# Nanobody mutations at the interface with PuuR

The target is the HTH-type transcriptional regulator PuuR from Planctomycetaceae.

Target sequence: MTTIEEKFGKIVRQLREQQGHSQEGFASLAGVHRTYMSSIERGKVQVSIHVAQKLADALGMPLSKVFAQLEKLP

Starting nanobody, numbered sequentially like the target: QVQLQESGGGLVQAGGSLRLSCAASGSVSGIRYYGWYRQAPGKQRELVAVILGTRTYLADSVKGRFTISRDNAKNTVYLQMDSLRPEDTAVYYCNAKKYTPIGLDYWGQGTQVTVSS

Structure prediction before any mutation:
Amino acid sequence: MTTIEEKFGKIVRQLREQQGHSQEGFASLAGVHRTYMSSIERGKVQVSIHVAQKLADALGMPLSKVFAQLEKLP
Amino acid sequence: QVQLQESGGGLVQAGGSLRLSCAASGSVSGIRYYGWYRQAPGKQRELVAVILGTRTYLADSVKGRFTISRDNAKNTVYLQMDSLRPEDTAVYYCNAKKYTPIGLDYWGQGTQVTVSS
């Protein structure tokens, strides 16, 4: 069973790539460290609500919409 | 509602400069996300730059040549384009994203930038 961290990281990566952001540039836009961003997308860390909100802000999306897309993953 | 009006496009020789403006009006209070996208003929629309509060993003293809900035007093976002190349020829669109439960996007009509060799 895929973990919530893996699903979240996958959705953030997909949305970031769909918008045309590089991982490094997106991390800078969101105000998170580059290596932390890599770990988030790979599902290797637990993400706080605060960090999730920063990522959603950088995507220009409500956090609820990010989670809605996450919940569509198998 | 938010209205976005681009200006500053035109024809310029390679190596030249243009400054695009995006004037935002209407319910603009609290909008923190503004973006510039571009679409060349036969290509998909691509992200060029974002300003999110005080943080900025520039696509790798324009780093060192383009700068995004904002004048909060005028509710205007700028894209300064220096060292223009023919490959920068495209329609440039201003985008704003407003946080709501629906997640609203606003787009300008676009302004043509043509860079001649």

All structures and effects described here are computational predictions for the binding interface, not measurements.

## Trial 1: Positions 57 and 99

The nanobody receives glutamate in place of Tyr57 and phenylalanine in place of Tyr99. In CDR2, Tyr57 lies against target His21, Gly25 and Leu29 and hydrogen-bonds to the Ser22 backbone; in CDR3, Tyr99 rests on target Pro62.

The pair is predicted to stabilize the complex greatly and becomes the reference. Glu57 keeps the packing but hydrogen-bonds to His21 instead, while Phe99 moves onto target Asp57 and Gly60. A carboxylate suits a histidine partner, although either mutation could supply the gain.

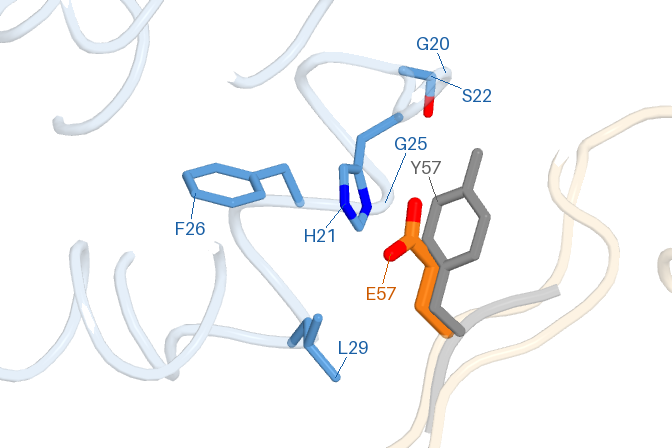
Glutamate in place of Tyr57 near target His21, Gly25 and Leu29, with the old side chain gray, the new one orange and target residues blue. Only one of the repeated predictions is pictured each time, with dashes for its possible hydrogen bonds; the description keeps to bonds found in a majority of the models.

## Trial 2: Positions 50 and 102

Tyrosine is tried in place of Val50, which contacts target Leu29, with glutamine in place of Ile102, whose backbone hydrogen-bonds to target Lys65.

Affinity is expected to fall, so the reference stands. The nanobody docks differently, with Tyr50 hydrogen-bonded to target Asp57 and Gln102 grazing target Gln19. The ring may be too large for the space beside Leu29.

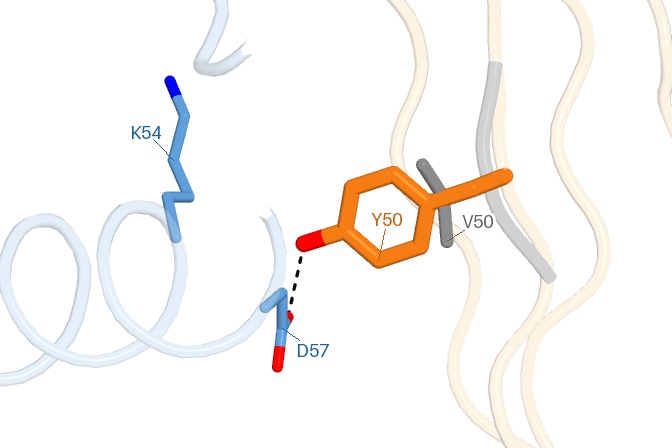
Tyrosine in place of Val50 near target Lys54 and Asp57, with the old binder overlaid on the new pose.

## Trial 3: Positions 33 and 52

This trial puts arginine in place of Tyr33, a CDR1 residue lying on target Gly60, and isoleucine in place of Leu52, which covers target Leu29, Asp57 and Ala58.

The mutations are predicted to destabilize the complex and are dropped. Arg33 adds hydrogen bonds to target Gln19, His21 and the Ala58 backbone, but Ile52 loses Asp57. Branching nearer the backbone may spoil the fit at position 52.

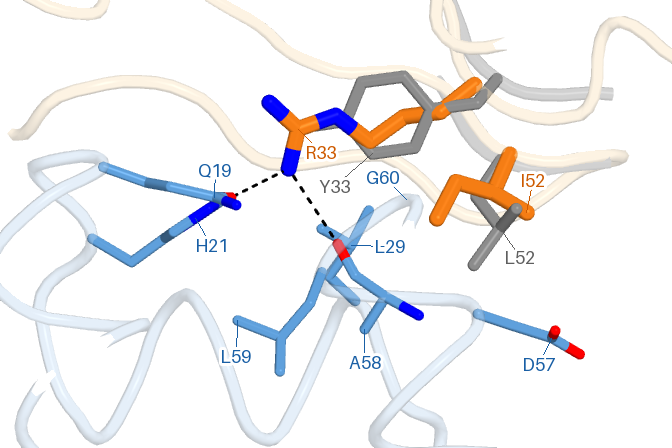
Arginine in place of Tyr33 and isoleucine in place of Leu52, with target Gln19, His21, Leu29, Asp57 and Ala58.

## Trial 4: Positions 57 and 100

Glutamine goes in place of Glu57, the hydrogen-bond partner of target His21, and tryptophan in place of Thr100, which only brushes target Pro62.

A large predicted loss of affinity leaves the reference unchanged. Gln57 preserves the packing without the hydrogen bond, and Trp100 finds no lasting partner. Nanobody Phe99 gains target Met61, while framework Leu47 loses target Gly20. Since glutamine nearly matches glutamate in shape, the missing charge is a plausible cause.

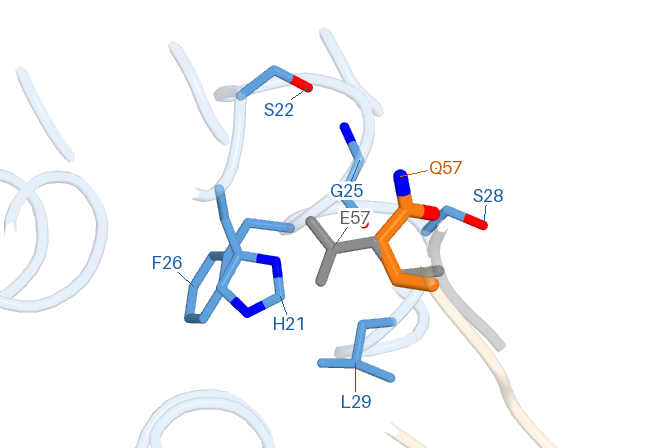
Glutamine in place of Glu57 beside target His21, Gly25 and Leu29.

## Trial 5: Positions 57, 97 and 103

The variant has serine in place of Glu57, histidine in place of Lys97 and methionine in place of Gly103. The original residues respectively bond to target His21, rest on Gly60 and skim Pro62.

This set is predicted to destabilize the complex severely and is discarded. Ser57 and His97 hydrogen-bond to the backbones of target Gly25 and Gly60, respectively, and Met103 settles on Pro62. These additions apparently cannot compensate for losing His21, which the short serine does not reach.

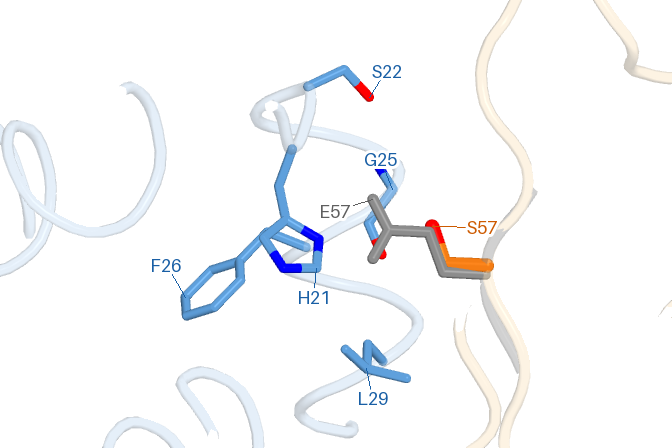
Serine in place of Glu57 near target His21, Gly25 and Leu29.

## Trial 6: Positions 52, 57 and 103

Phenylalanine is introduced in place of both Leu52 and Gly103, with methionine in place of Glu57. In the reference, Leu52 and Glu57 share target Leu29, Glu57 also bonds to His21, and Gly103 hardly meets Pro62.

Expected affinity drops sharply, and the variant is set aside. No reliable binding arrangement emerges, so contacts cannot explain the result. Added bulk and the missing carboxylate are both candidates.

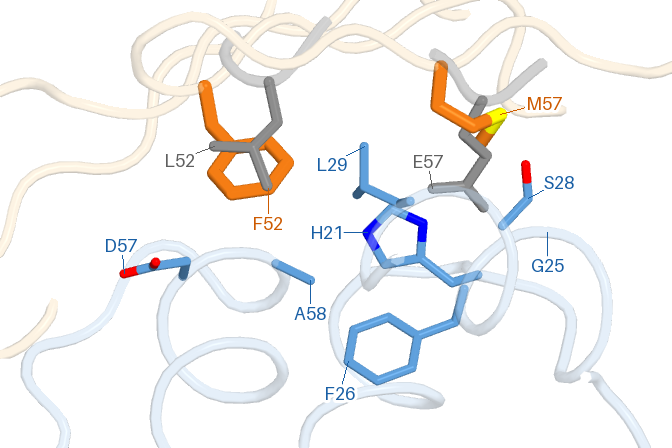
Methionine in place of Glu57 and phenylalanine in place of Leu52, with target His21, Leu29, Asp57 and Ala58.

## Trial 7: Positions 50, 55 and 97

Here the nanobody carries phenylalanine in place of Val50, lysine in place of Arg55 and leucine in place of Lys97. Val50 and Arg55 contact target Leu29, Arg55 also reaches Gly31, and Lys97 meets Gly60.

The reference stays, as the complex is predicted to be far less stable. The docking is too uncertain to interpret, though this result and trial 2 together suggest that position 50 accommodates rings poorly.

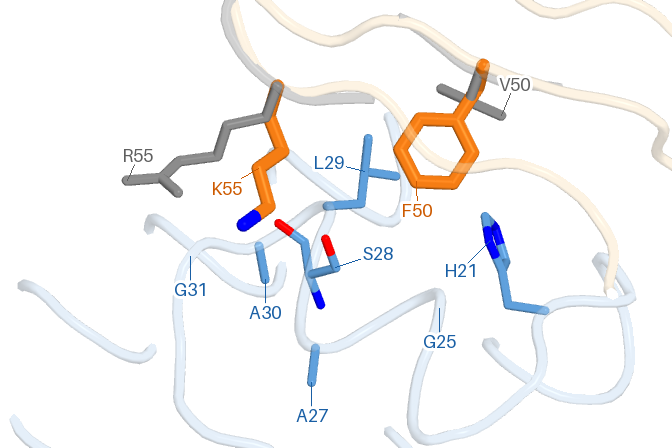
Lysine in place of Arg55 and phenylalanine in place of Val50, overlaid on the earlier pose near target His21, Leu29 and Gly31.

## Trial 8: Positions 57 and 101

Isoleucine in place of Glu57, which engages target His21, Gly25 and Leu29, accompanies tryptophan in place of Pro101, which lightly touches target Pro62, Ser64 and Lys65.

The combination is expected to reduce affinity and is not kept. Ile57 retains Gly25 and Leu29 but leaves His21, and Trp101 remains marginal. Nonpolar packing seems an incomplete substitute for the carboxylate.

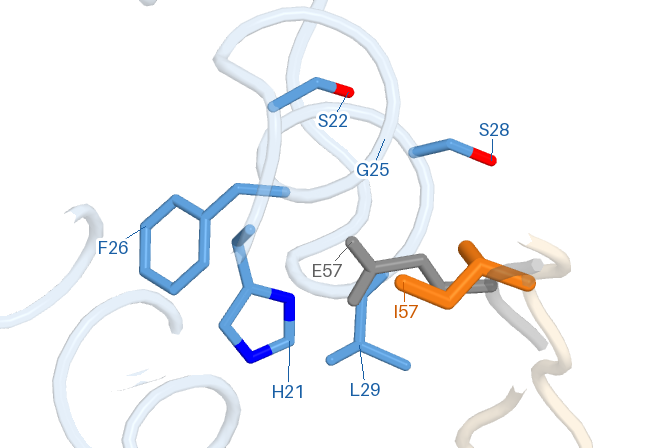
Isoleucine in place of Glu57 near target His21, Gly25 and Leu29.

## Trial 9: Positions 55 and 57

CDR2 takes valine in place of Arg55, which spans target Leu29 and Gly31, and histidine in place of Glu57, which bonds to target His21.

Predicted stability falls steeply, and neither mutation is retained. Val55 contacts only Leu29, and His57 only Gly25. The loop probably suffers from covering less of the target as well as from losing the His21 bond.

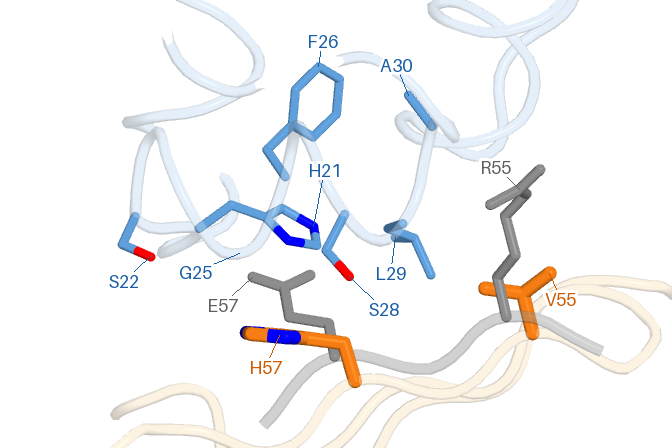
Histidine in place of Glu57 and valine in place of Arg55, with target His21, Gly25 and Leu29.

## Trial 10: Positions 52 and 102

The mutations are arginine in place of Leu52, seated on target Leu29, Asp57 and Ala58, and lysine in place of Ile102, linked through its backbone to target Lys65.

They are predicted to destabilize the complex, so the reference holds. Lys102 keeps the backbone link. Arg52 trades packing on Leu29 for a hydrogen bond to its backbone, and nanobody Arg32 loses a salt bridge to target Asp57. The neighboring positive charges may interfere with each other.

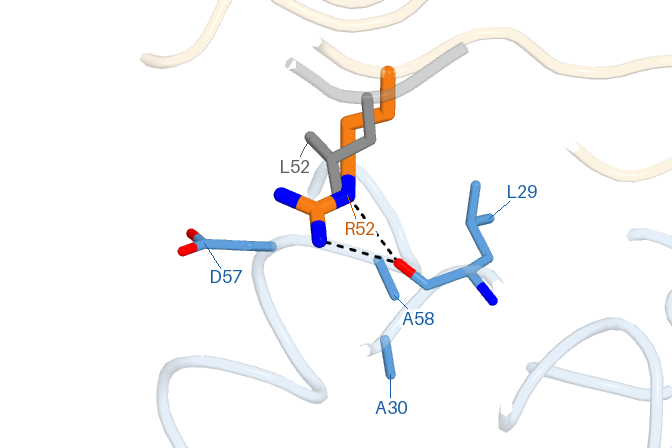
Arginine in place of Leu52 near target Leu29, Asp57 and Ala58.

## Trial 11: Positions 50 and 52

Threonine in place of Val50 is paired with isoleucine in place of Leu52. Both original residues touch target Leu29, and Leu52 extends to Asp57 and Ala58.

With affinity expected to decline, the pair is abandoned. Thr50 adds contact with target His21, and nanobody Tyr33 with target Leu59, but Ile52 again misses Asp57. This echo of trial 3 suggests that leucine's shape matters, although threonine's polarity may also contribute.

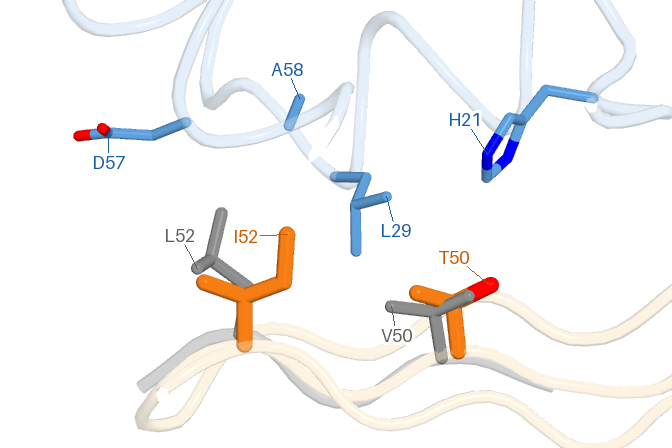
Isoleucine in place of Leu52 and threonine in place of Val50, with target His21, Leu29, Asp57 and Ala58.

## Trial 12: Positions 33 and 102

Phenylalanine appears in place of Tyr33, which rests on target Gly60, and leucine in place of Ile102, the backbone partner of target Lys65.

Predicted stability is essentially unchanged, and the reference remains. Phe33 spreads across target Ala58, Leu59 and Gly60, while Leu102 preserves the backbone bond. The tyrosine hydroxyl appears dispensable, and broader ring contact brings no evident benefit.

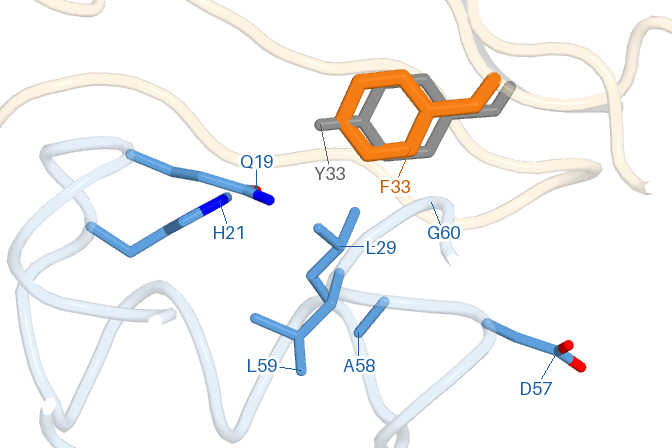
Phenylalanine in place of Tyr33 beside target Ala58, Leu59 and Gly60.

## Trial 13: Positions 33 and 102

The same sites now receive arginine in place of Tyr33 and glutamate in place of Ile102, whose contacts are with target Gly60 and Lys65, respectively.

This pair is expected to enhance affinity and forms the new reference. Arg33 hydrogen-bonds to target Gln19, His21 and the Ala58 backbone and lies along Leu59; its long, donor-rich side chain suits these polar groups. Glu102 keeps the backbone bond and may add attraction to Lys65, though no salt bridge is seen. In hindsight, Ile52 is the likelier liability in trial 3.

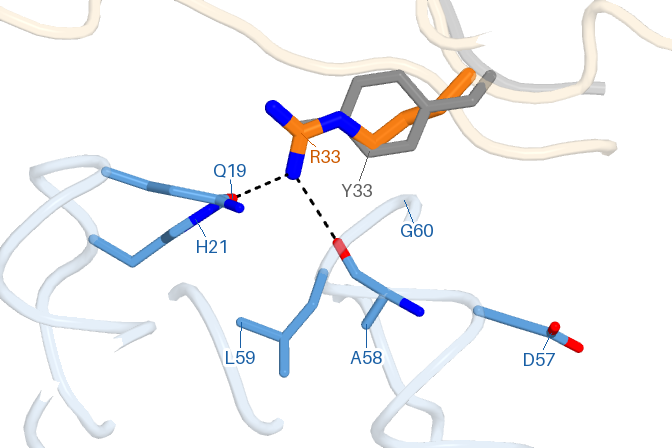
Arginine in place of Tyr33 near target Gln19, His21, Ala58 and Leu59.

## Trial 14: Positions 34, 53 and 105

The nanobody acquires methionine in place of Tyr34, aspartate in place of Gly53 and glutamate in place of Asp105. None of the original residues consistently touches the target.

Together they are predicted to stabilize the complex, and all enter the reference. The replacements also lack persistent target contacts, so the gain has no direct explanation. An effect on loop shape or overall charge is possible.

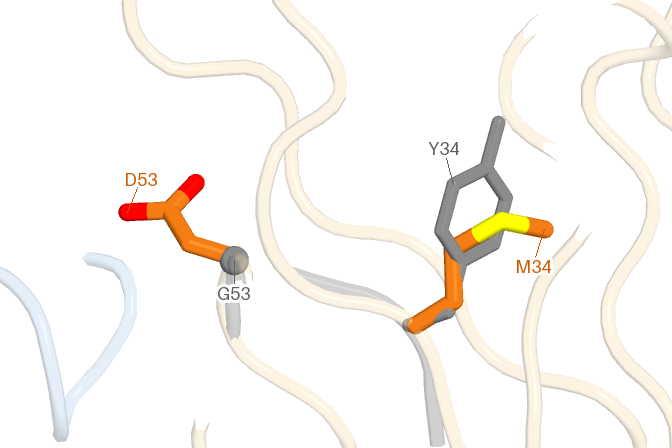
Methionine in place of Tyr34 and aspartate in place of Gly53, with no target residue near enough to draw.

## Trial 15: Positions 51 and 100

Methionine is tested in place of Ile51, which grazes target Leu29, with serine in place of Thr100, at the fringe of target Pro62.

Expected affinity stays about level, and the reference is retained. The new residues make the same faint contacts, suggesting that these peripheral sites tolerate conservative changes.

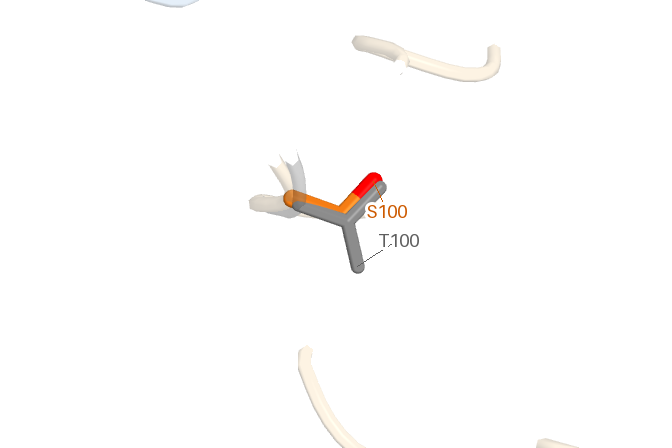
Serine in place of Thr100, with no target residue close enough to show.

## Trial 16: Positions 33 and 55

Tyrosine returns in place of Arg33, alongside glycine in place of Arg55. Arg33 hydrogen-bonds to target Gln19, His21 and the Ala58 and Leu59 backbones, while Arg55 covers target Leu29 and Gly31.

The variant is predicted to destabilize the complex strongly and is not adopted. Tyr33 merely rests on Ala58 and Gly60. Nanobody Gly55 and Thr54 bond to the Leu29 backbone, and Lys97 to that of Leu59, but these bonds apparently cannot replace what the arginines provide.

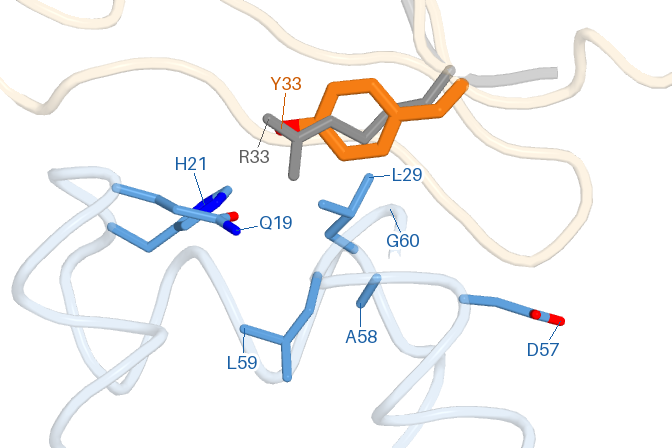
Tyrosine in place of Arg33 near target Gln19, His21, Ala58 and Gly60.

## Trial 17: Positions 51 and 57

Glutamate goes in place of Ile51, at the edge of target Leu29, and glutamine in place of Glu57, which contacts target His21, Gly25 and Leu29.

The pair is expected to reduce affinity greatly, so the reference stands. Gln57 keeps the His21 hydrogen bond this time but loses Leu29, and Glu51 makes no stable target contact. Nanobody Arg55 leaves target Gly31 and bonds to the Leu29 backbone. A neutral hydrogen bond may be insufficient at position 57, although a charge at position 51 could also disturb the loop.

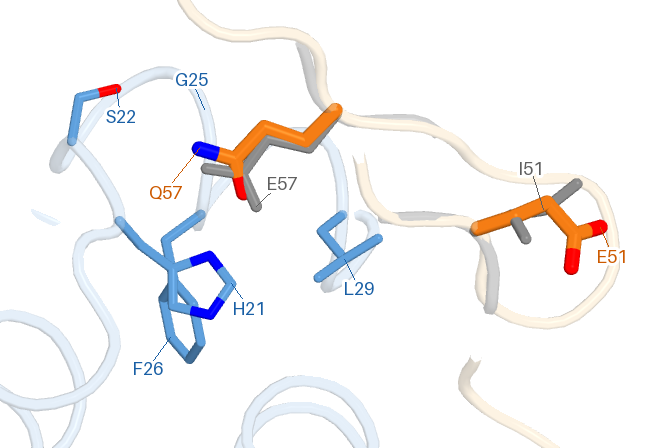
Glutamine in place of Glu57 and glutamate in place of Ile51, with target His21, Gly25 and Leu29.

## The resulting design and what PuuR favors

The best design is the reference from trial 14, which includes the mutations of trials 1 and 13. Its interface is modelled with confidence, and its predicted affinity is far above that of the starting nanobody.

Final sequence: QVQLQESGGGLVQAGGSLRLSCAASGSVSGIRRMGWYRQAPGKQRELVAVILDTRTELADSVKGRFTISRDNAKNTVYLQMDSLRPEDTAVYYCNAKKFTPEGLEYWGQGTQVTVSS

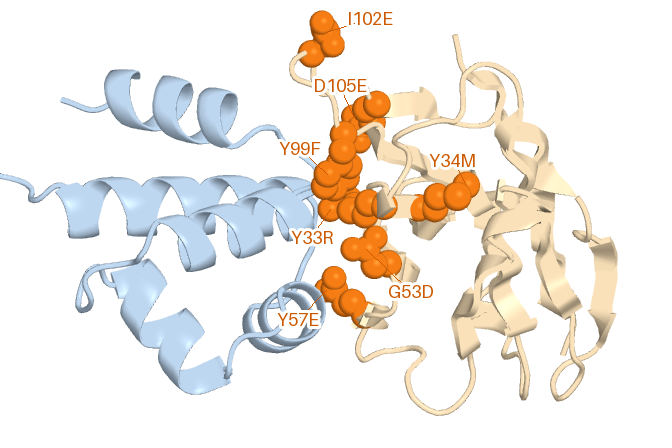
The final complex, with the target pale blue, the nanobody pale orange and side chains that differ from the start as orange spheres.

The predictions favor a binder that pairs polar contacts around target His21 with close packing around target Leu29. Because mutations always come in groups, individual preferences remain inferences. The most consistent is glutamate at nanobody position 57, facing His21: every variant that replaces it fares worse. Arginine at position 33 complements it by reaching target Gln19, His21 and the Ala58 and Leu59 backbones.

Around Leu29, the favored nanobody residues are a small nonpolar Val50, an aliphatic Leu52 and a long Arg55 extending to target Gly31. Nanobody Arg32 forms a salt bridge with target Asp57, Lys97 and Phe99 cover target Gly60, and framework Tyr37 and Leu47 meet the stretch from target Gln19 to His21. Position 102 binds target Lys65 through its backbone and seems to accept varied side chains.

The predictions argue against removing the carboxylate at position 57, placing rings at 50, substituting isoleucine, arginine or phenylalanine at 52, or shortening Arg55. Bulky additions at positions 100, 101 and 103 show no benefit in the combinations tried.